Biochemist: The target is a bacterial protein, the cytotoxic translational repressor of a toxin-antitoxin stability system: MADNTLRLDLNSPVFQRDLFVLEKAEQTALLSTLKRLSTMSWPQVYADRGLKWEAIHSRQGPNGQRLYSFRASKVFRVLGYRDGPWLRILSLHADHDSAYH

The starting binder is a nanobody: QVQLVESGGGLVQPGGSLRLSCAASGFTDSFFTWGWFRQDPGKEREFVAALDDFFGNTAYADSVKGRFTISRDNAKNTLYLQMNNPKPEDTAVYYCARGSGLNYKSLRKGADYWGQGTQVTVSS

A model of the two together, with the target as the first chain:
Amino acid sequence: MADNTLRLDLNSPVFQRDLFVLEKAEQTALLSTLKRLSTMSWPQVYADRGLKWEAIHSRQGPNGQRLYSFRASKVFRVLGYRDGPWLRILSLHADHDSAYH
Amino acid sequence: QVQLVESGGGLVQPGGSLRLSCAASGFTDSFFTWGWFRQDPGKEREFVAALDDFFGNTAYADSVKGRFTISRDNAKNTLYLQMNNPKPEDTAVYYCARGSGLNYKSLRKGADYWGQGTQVTVSS
């Protein structure tokens, strides 16, 4: 049977630097989300309430791509785009700065 | 060649104001955070403020919240720190920093680029 799971592209140098500077608990949350994604189809990604897959209309990617974000935890989200079967991860972005309260 | 150049430092009286600038050149990335740190002699570099350039979110150290404002001018590729109501304890060398994609935690640990710094002295 054909494999209908999405494929992850984790090659972005920006994503890799973002990943490597995270605290251990944050890295674990991100990897758990990526692991779950690696077993999903695209229809499952769009329907998953926890991921909150969301189009970013205000800006385009470097090559004019439509960008999307999804939650990796309650405190940060992942920026990327779909390229055929591939989910190409670009960068991580914090939702809140709670370290100062 | 990439470069961050701070300007606008100097002597300021308490209660006055000063604006620092950080001009960026040669950068081609689109997913970065940049911000300001400061350092007294003999102390560790302290976070001041940061801006996620893609989403526009900002963060401030508690010691400057409500007094300092970070902003940017994308046409000039320049980051600003508006310092209102400065206090003697704000005296420091201020550094512009730029890194990948995340809030101040990533910027502190993973800053790829630092400026040379600009001195701010708040008279007592």

Where do they meet?

Structural biologist: Numbering sequentially along each chain, the nanobody's CDR1 and CDR2 loops cover target Ile56, Arg59, Leu67, Leu79 and His93. CDR3 reaches a target helix bearing Val14, Arg17 and Asp18, and a strand bearing Leu92. Every structure and outcome here is computed, and none is measured.

Biochemist: Does F31W with F54Q and S106F enhance binding?

Structural biologist: No, predicted binding is greatly diminished. In the parent, our best design so far, Phe31 and Phe54 share a hydrophobic patch around target Leu79, while Ser106 grazes target Val21. The mutant cannot be placed reliably, so no single mutation can be blamed.

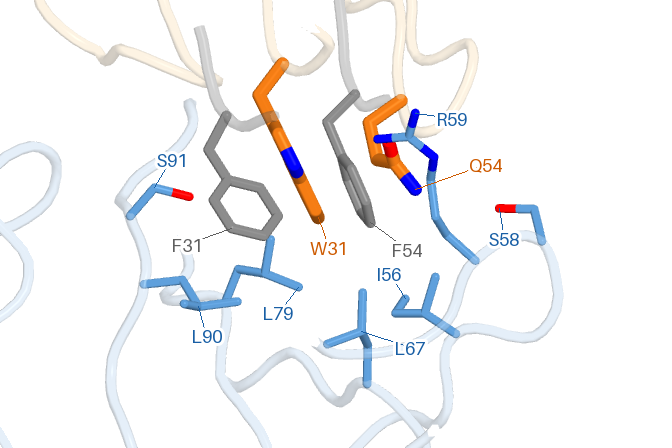
F31W and F54Q near target Arg59, Leu67 and Leu79, with old side chains gray, new ones orange and target residues blue. Dashes in these pictures mark polar contacts in a single prediction; some don't hold up in repeat predictions, and the text doesn't count them.

Biochemist: Is F31A alone a downgrade?

Structural biologist: Yes, a severe predicted downgrade. Binder Phe31 rests against target Pro62, Leu79, Leu90 and Ser91, and with alanine no dependable complex emerges. A methyl group is probably too small to cover that patch.

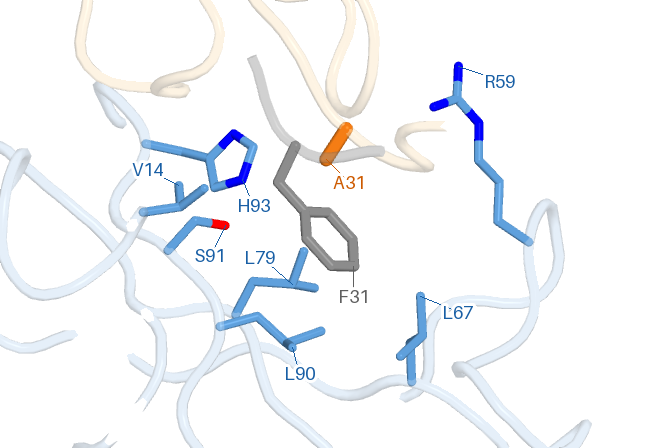
F31A beside target Leu79, Leu90 and Ser91.

Biochemist: Up, down or flat after L102G?

Structural biologist: Flat, as modelled. This CDR3 leucine lies against target Asp18, Leu22, Leu92 and His93, a surface glycine only skims. The binder shifts, however, and its Asn103 and Ser106 engage target Asp18, perhaps compensating. The parent stays.

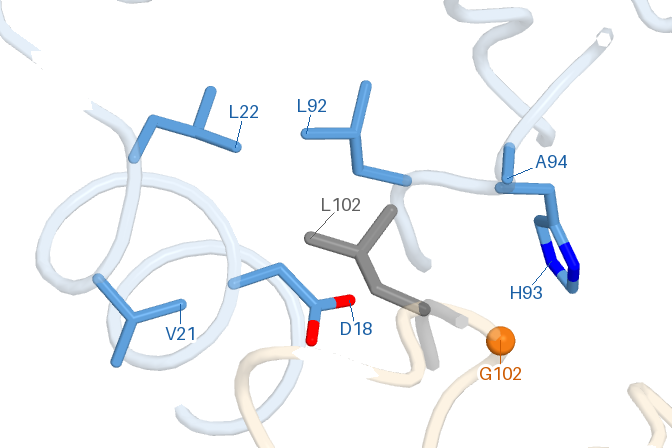
L102G beside target Asp18, Leu22, Leu92 and His93.

Biochemist: Would N103M make a stronger or weaker candidate?

Structural biologist: Neither; it is predicted to be equivalent. Binder Asn103 has no steady partner, whereas methionine reaches target Asp18, Leu92 and His93. The gain may be offset as the binder moves and its Asp52 loses a hydrogen bond to target His93. It is not kept.

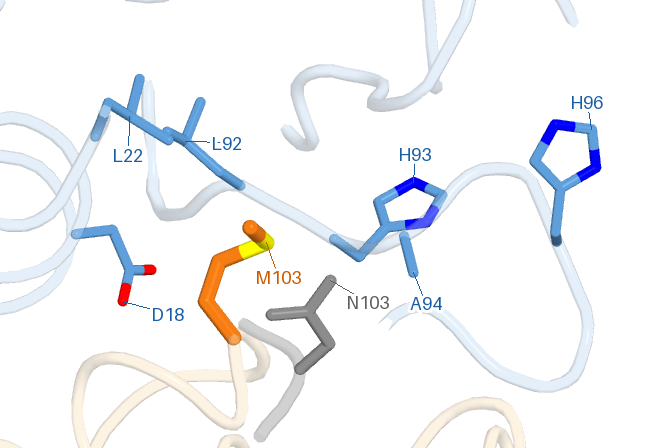
N103M near target Asp18, Leu92 and His93.

Biochemist: Is binding enhanced by F54V, G101Y and Y104H?

Structural biologist: No, diminished in the prediction. In CDR2, Val54 touches target Leu79 and His93 but gives up phenylalanine's hold on Ile56, Arg59 and Leu67. Binder Tyr101 meets target Asp18, and His104 hydrogen-bonds to the backbone of target Ala99, apparently without making up the losses.

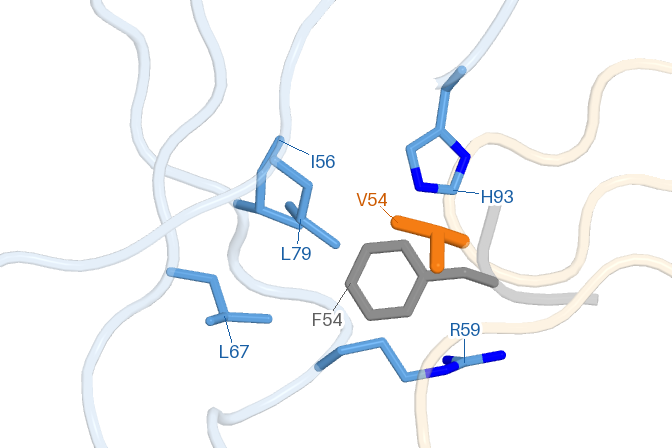
F54V among target Ile56, Arg59, Leu67 and Leu79.

Biochemist: Should Y104L count as a downgrade?

Structural biologist: No, a predicted upgrade, and it becomes the parent. Binder Tyr104 leans on target Tyr100, while leucine has no stable contact, so the benefit may be indirect. The nanobody resettles, with backbone hydrogen bonds linking its Ser30 to target Arg59 and its Leu102 to target Ser91.

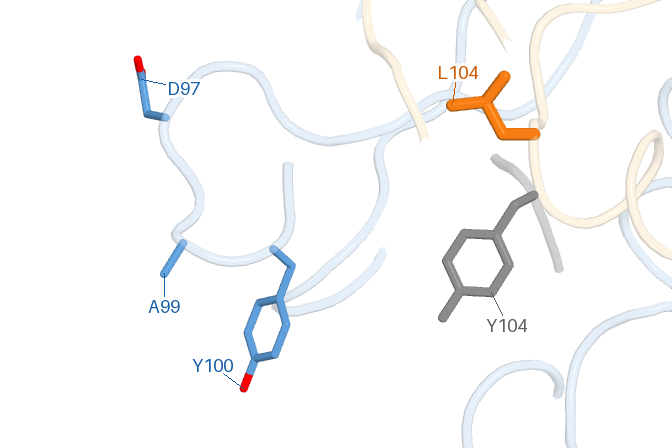
Y104L near target Asp97, Ala99 and Tyr100.

Biochemist: S30T, N57T, L102G and N103M together: up, down or flat?

Structural biologist: Up, by prediction, and all four carry forward. Binder Met103 keeps the backbone pairing with target Leu92 that asparagine makes in this parent, and spreads onto target Val21, Leu22, His93, Ala94 and Tyr100. Gly102 trades leucine's backbone bond to target Ser91 for one to Asp18. Thr30 loses serine's bond to target Arg59, and position 57 moves from target Ala94 to His96. Glycine may give methionine room, though the contributions cannot be separated here.

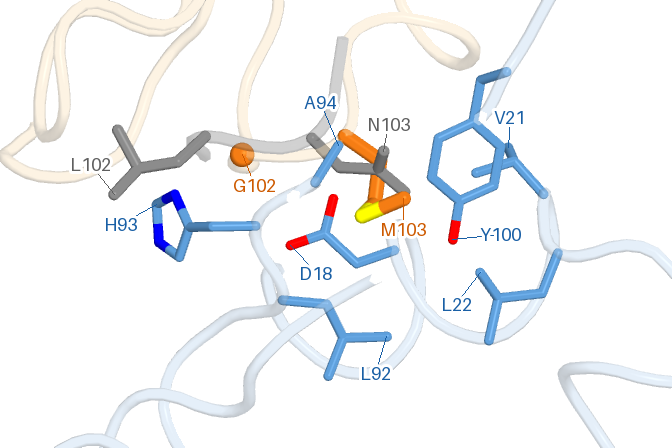
N103M and L102G near target Asp18, Val21, Leu22 and Leu92.

Biochemist: Stronger or weaker with F54L, S100V and G101K?

Structural biologist: Much weaker, the prediction suggests. Binder Leu54 lacks phenylalanine's reach to target Ile56 and Leu67, and Val100 loses serine's light touch on the target helix. Lys101 puts a positive charge beside target Arg17, where glycine had none, so repulsion may contribute.

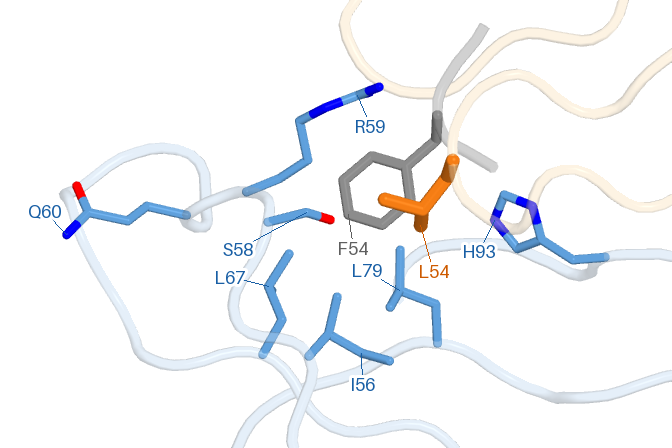
F54L among target Ile56, Arg59, Leu67 and Leu79.

Biochemist: Do T30S, D52N and G102R enhance binding?

Structural biologist: No, computed binding falls sharply, with no trustworthy placement. In the parent, Thr30 only brushes the target, Asp52 hydrogen-bonds to target His93, and the Gly102 backbone bonds to target Asp18. Losing the carboxylate or crowding CDR3 with arginine could each be responsible.

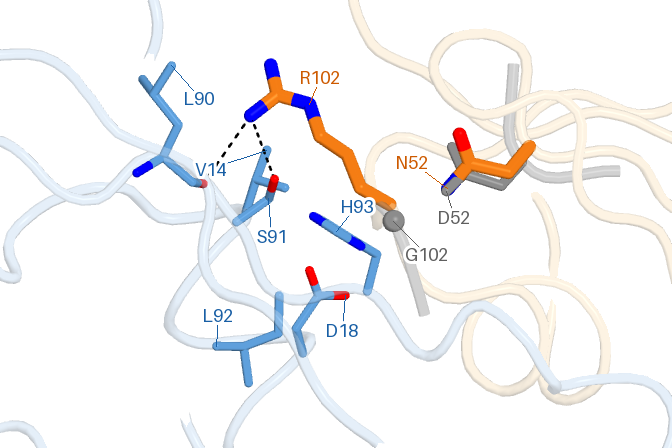
G102R and D52N near target Asp18, Leu92 and His93.

Biochemist: Is G102D by itself a downgrade?

Structural biologist: Yes, a large one, as predicted. The backbone bond to target Asp18 survives, but two negative side chains now sit together. Binder Met103 also loses its backbone pairing with target Leu92, and CDR3 loses hydrogen bonds to target Arg17. Repulsion plausibly distorts the loop.

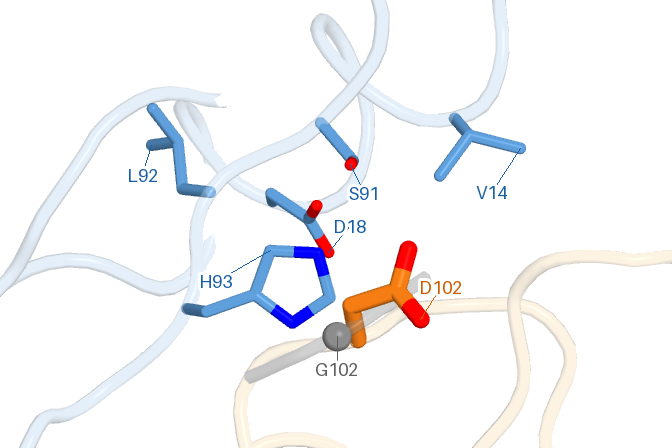
G102D beside target Asp18, Ser91 and His93.

Biochemist: Up, down or flat with F31P, F55T and G102F?

Structural biologist: Far down in the prediction, with no reliable complex to inspect. The binder gives up the Phe31 ring over target Leu79 and the Phe55 ring against target Ile56, Arg77 and His93, while adding bulk beside target Asp18. Any of these might matter.

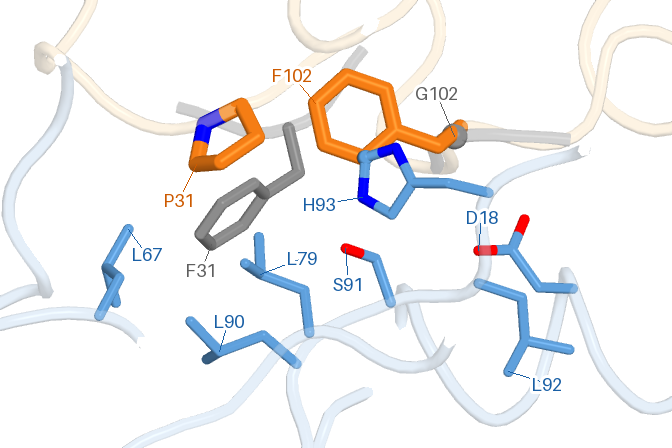
F31P and G102F near target Asp18, Leu79 and Leu92.

Biochemist: Would D53N, F54H, G101D and S106I be stronger or weaker?

Structural biologist: Far weaker, as modelled, and its position is uncertain. Asparagine cannot keep binder Asp53's salt bridge to target Arg59, nor isoleucine Ser106's side-chain hydrogen bond to target Arg17. Histidine makes a hydrophobic contact more polar, and Asp101 could repel target Asp18. Their individual costs are unknown.

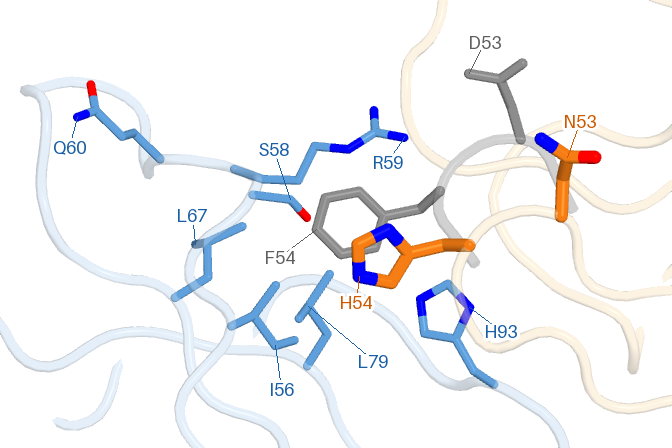
F54H and D53N near target Ile56, Arg59 and Leu79.

Biochemist: Is binding enhanced by S100D?

Structural biologist: No, it is predicted to diminish. Binder Ser100 grazes target Val14 and Arg17, and aspartate merely grazes Arg17, forming no salt bridge. Binder Ser106 and Gly110 lose their hydrogen bonds to that arginine, which may explain the decline.

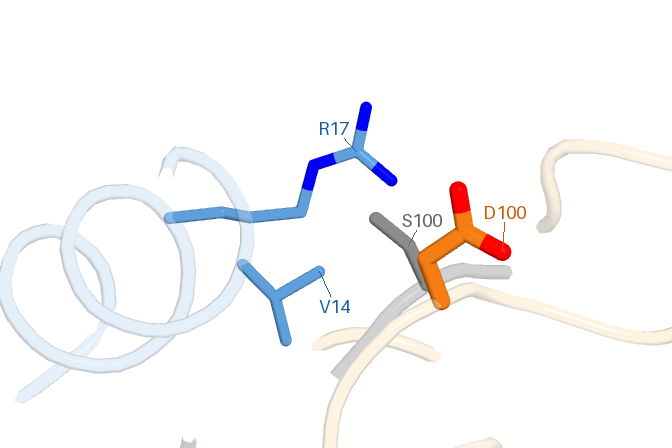
S100D beside target Val14 and Arg17.

Biochemist: Is the D52L, D53E and S106V mutant a downgrade?

Structural biologist: Yes, a steep predicted downgrade, without a credible binding arrangement. The parent's Asp52, Asp53 and Ser106 make polar bonds to target His93, Arg59 and Arg17, respectively. Leucine and valine side chains cannot hydrogen-bond, and glutamate keeps the charge but may misplace it.

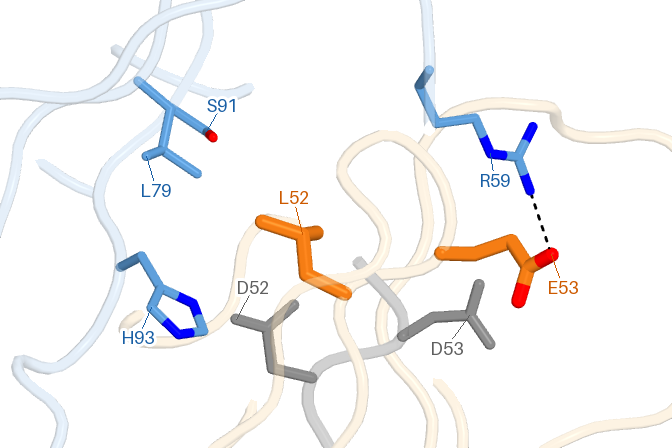
D53E and D52L near target Arg59 and His93.

Biochemist: F31I, F54L and S106R: up, down or flat?

Structural biologist: Up, as computed, making this the parent. The contacts do not readily explain it. Binder Ile31 retains only target Leu79, Leu54 lets go of target Ile56 and Leu67, and Arg106 lies against target Val21 and Arg17 despite the like charge, replacing serine's hydrogen bond. New hydrogen bonds from binder Thr30 to target Arg59 and binder Thr57 to target Ala94 may help.

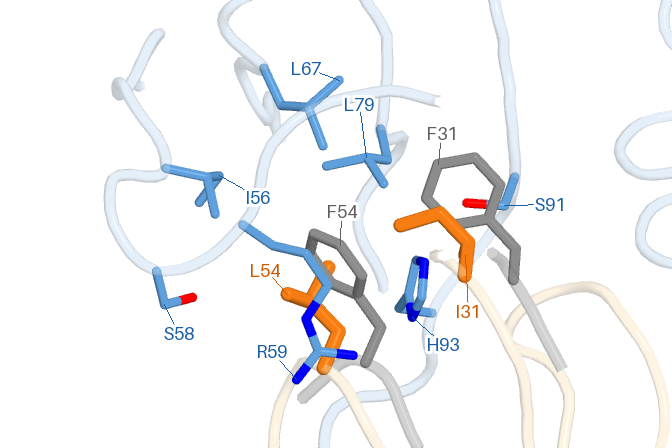
F54L and F31I near target Arg59, Leu79 and His93.

Biochemist: Stronger or weaker with D52L, G101V and L104D?

Structural biologist: Much weaker by prediction, with no settled placement. Binder Gly101 and Leu104 hardly touch the target, whereas Asp52 bonds to target His93. Losing that bond is one suspect, alongside added bulk and charge in CDR3.

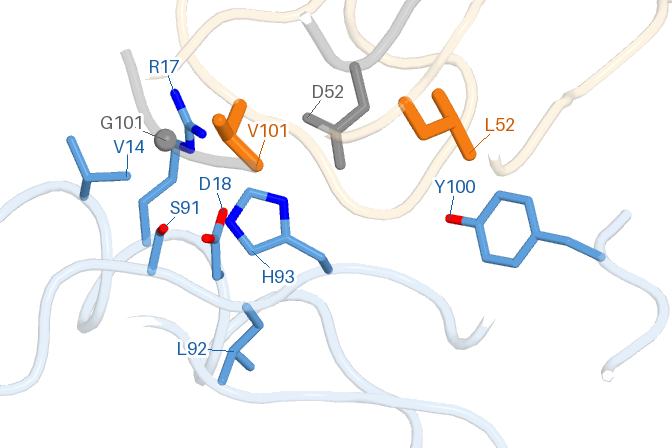
G101V and D52L near target Val14, Asp18 and His93.

Biochemist: Does the reversion M103N enhance binding?

Structural biologist: No, modelled binding is greatly diminished. Binder Met103 nestles among target Asp18, Val21, Leu22, Leu92 and His93. Shorter, polar asparagine makes only glancing contact, and binder Gly102 loses its bond to target Asp18. Methionine's packing seems crucial in this parent, although it brought no net gain in the starting design.

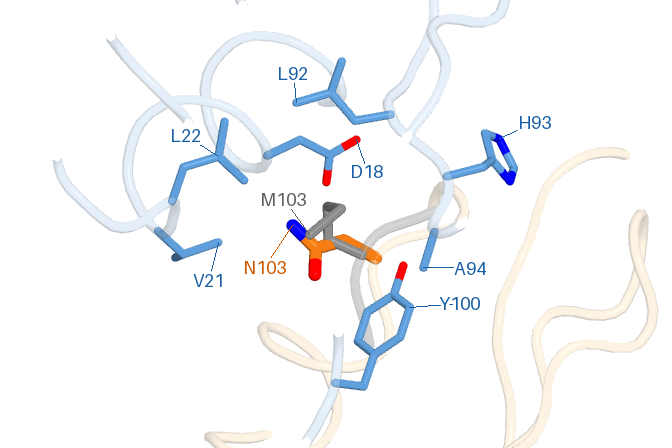
M103N among target Asp18, Val21, Leu22 and Leu92.

Biochemist: Are I31F, L54T, A59G and G102F a downgrade?

Structural biologist: Yes, a major predicted downgrade. Binder Phe31 adds packing on target Leu67 and Leu90, and Phe102 on target Leu22 and Leu92. But Thr54 leaves target Arg59 and Leu79, Gly59 loosens from target Asp97 and Tyr100, and binder residues 102 and 103 lose their backbone bonds to target Asp18. The extra aromatic contact apparently cannot compensate.

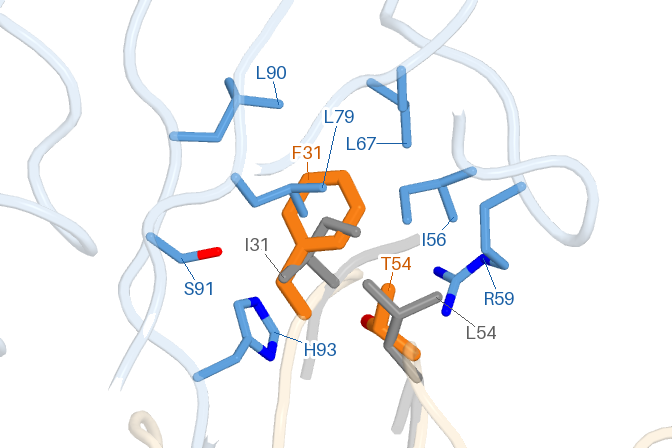
I31F and L54T near target Arg59, Leu67, Leu79 and Leu90.

Biochemist: Would R106M be stronger or weaker?

Structural biologist: Neither; the prediction is equivalent, so the parent stays. Methionine removes the like charge beside target Arg17 but also the packing on Arg17 and Val21. The two effects may cancel.

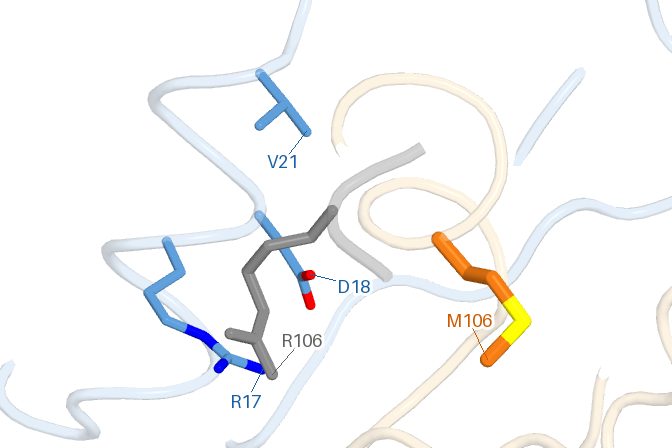
R106M beside target Arg17, Asp18 and Val21.

Biochemist: Which design is best overall?

Structural biologist: The one carrying S30T, F31I, F54L, N57T, L102G, N103M, Y104L and S106R. Its interface is confidently modelled, and it is predicted to be far better than the start: QVQLVESGGGLVQPGGSLRLSCAASGFTDTIFTWGWFRQDPGKEREFVAALDDLFGTTAYADSVKGRFTISRDNAKNTLYLQMNNPKPEDTAVYYCARGSGGMLKRLRKGADYWGQGTQVTVSS

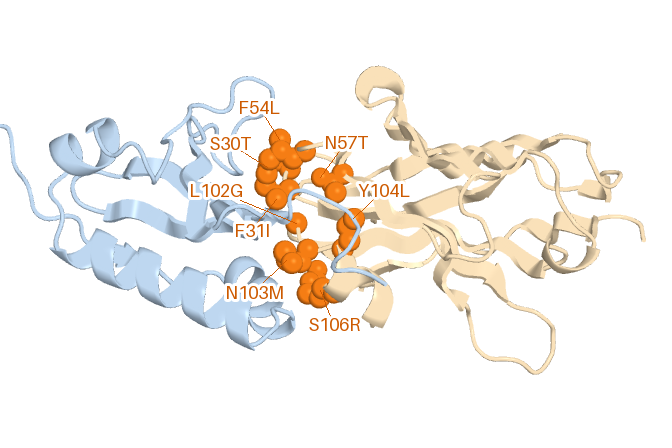
The whole final complex, with the target pale blue, the binder pale orange and side chains that differ from the start as orange spheres.

Biochemist: What does this target want from a binder?

Structural biologist: The predictions favor two hydrophobic anchors. Binder positions 31, 54 and 55 cover the surface around target Ile56, Leu79 and His93, with isoleucine or phenylalanine at 31, leucine or phenylalanine at 54, and phenylalanine at 55. In CDR3, Met103 lies between target Val21, Leu22 and Leu92, flanked by glycine at 102 and leucine in preference to tyrosine at 104. Position 106 accepts arginine or methionine.

They also favor keeping binder Asp52 for target His93 and binder Asp53 for target Arg59, though those positions change only alongside others. They disfavor alanine at 31, aspartate at 100 or 102, and asparagine at 103 in the final loop. Less certainly, since the evidence comes from combined mutations, they argue against small or polar residues at 54, and against replacing the final loop's glycines at 101 and 102 with bulky or charged side chains.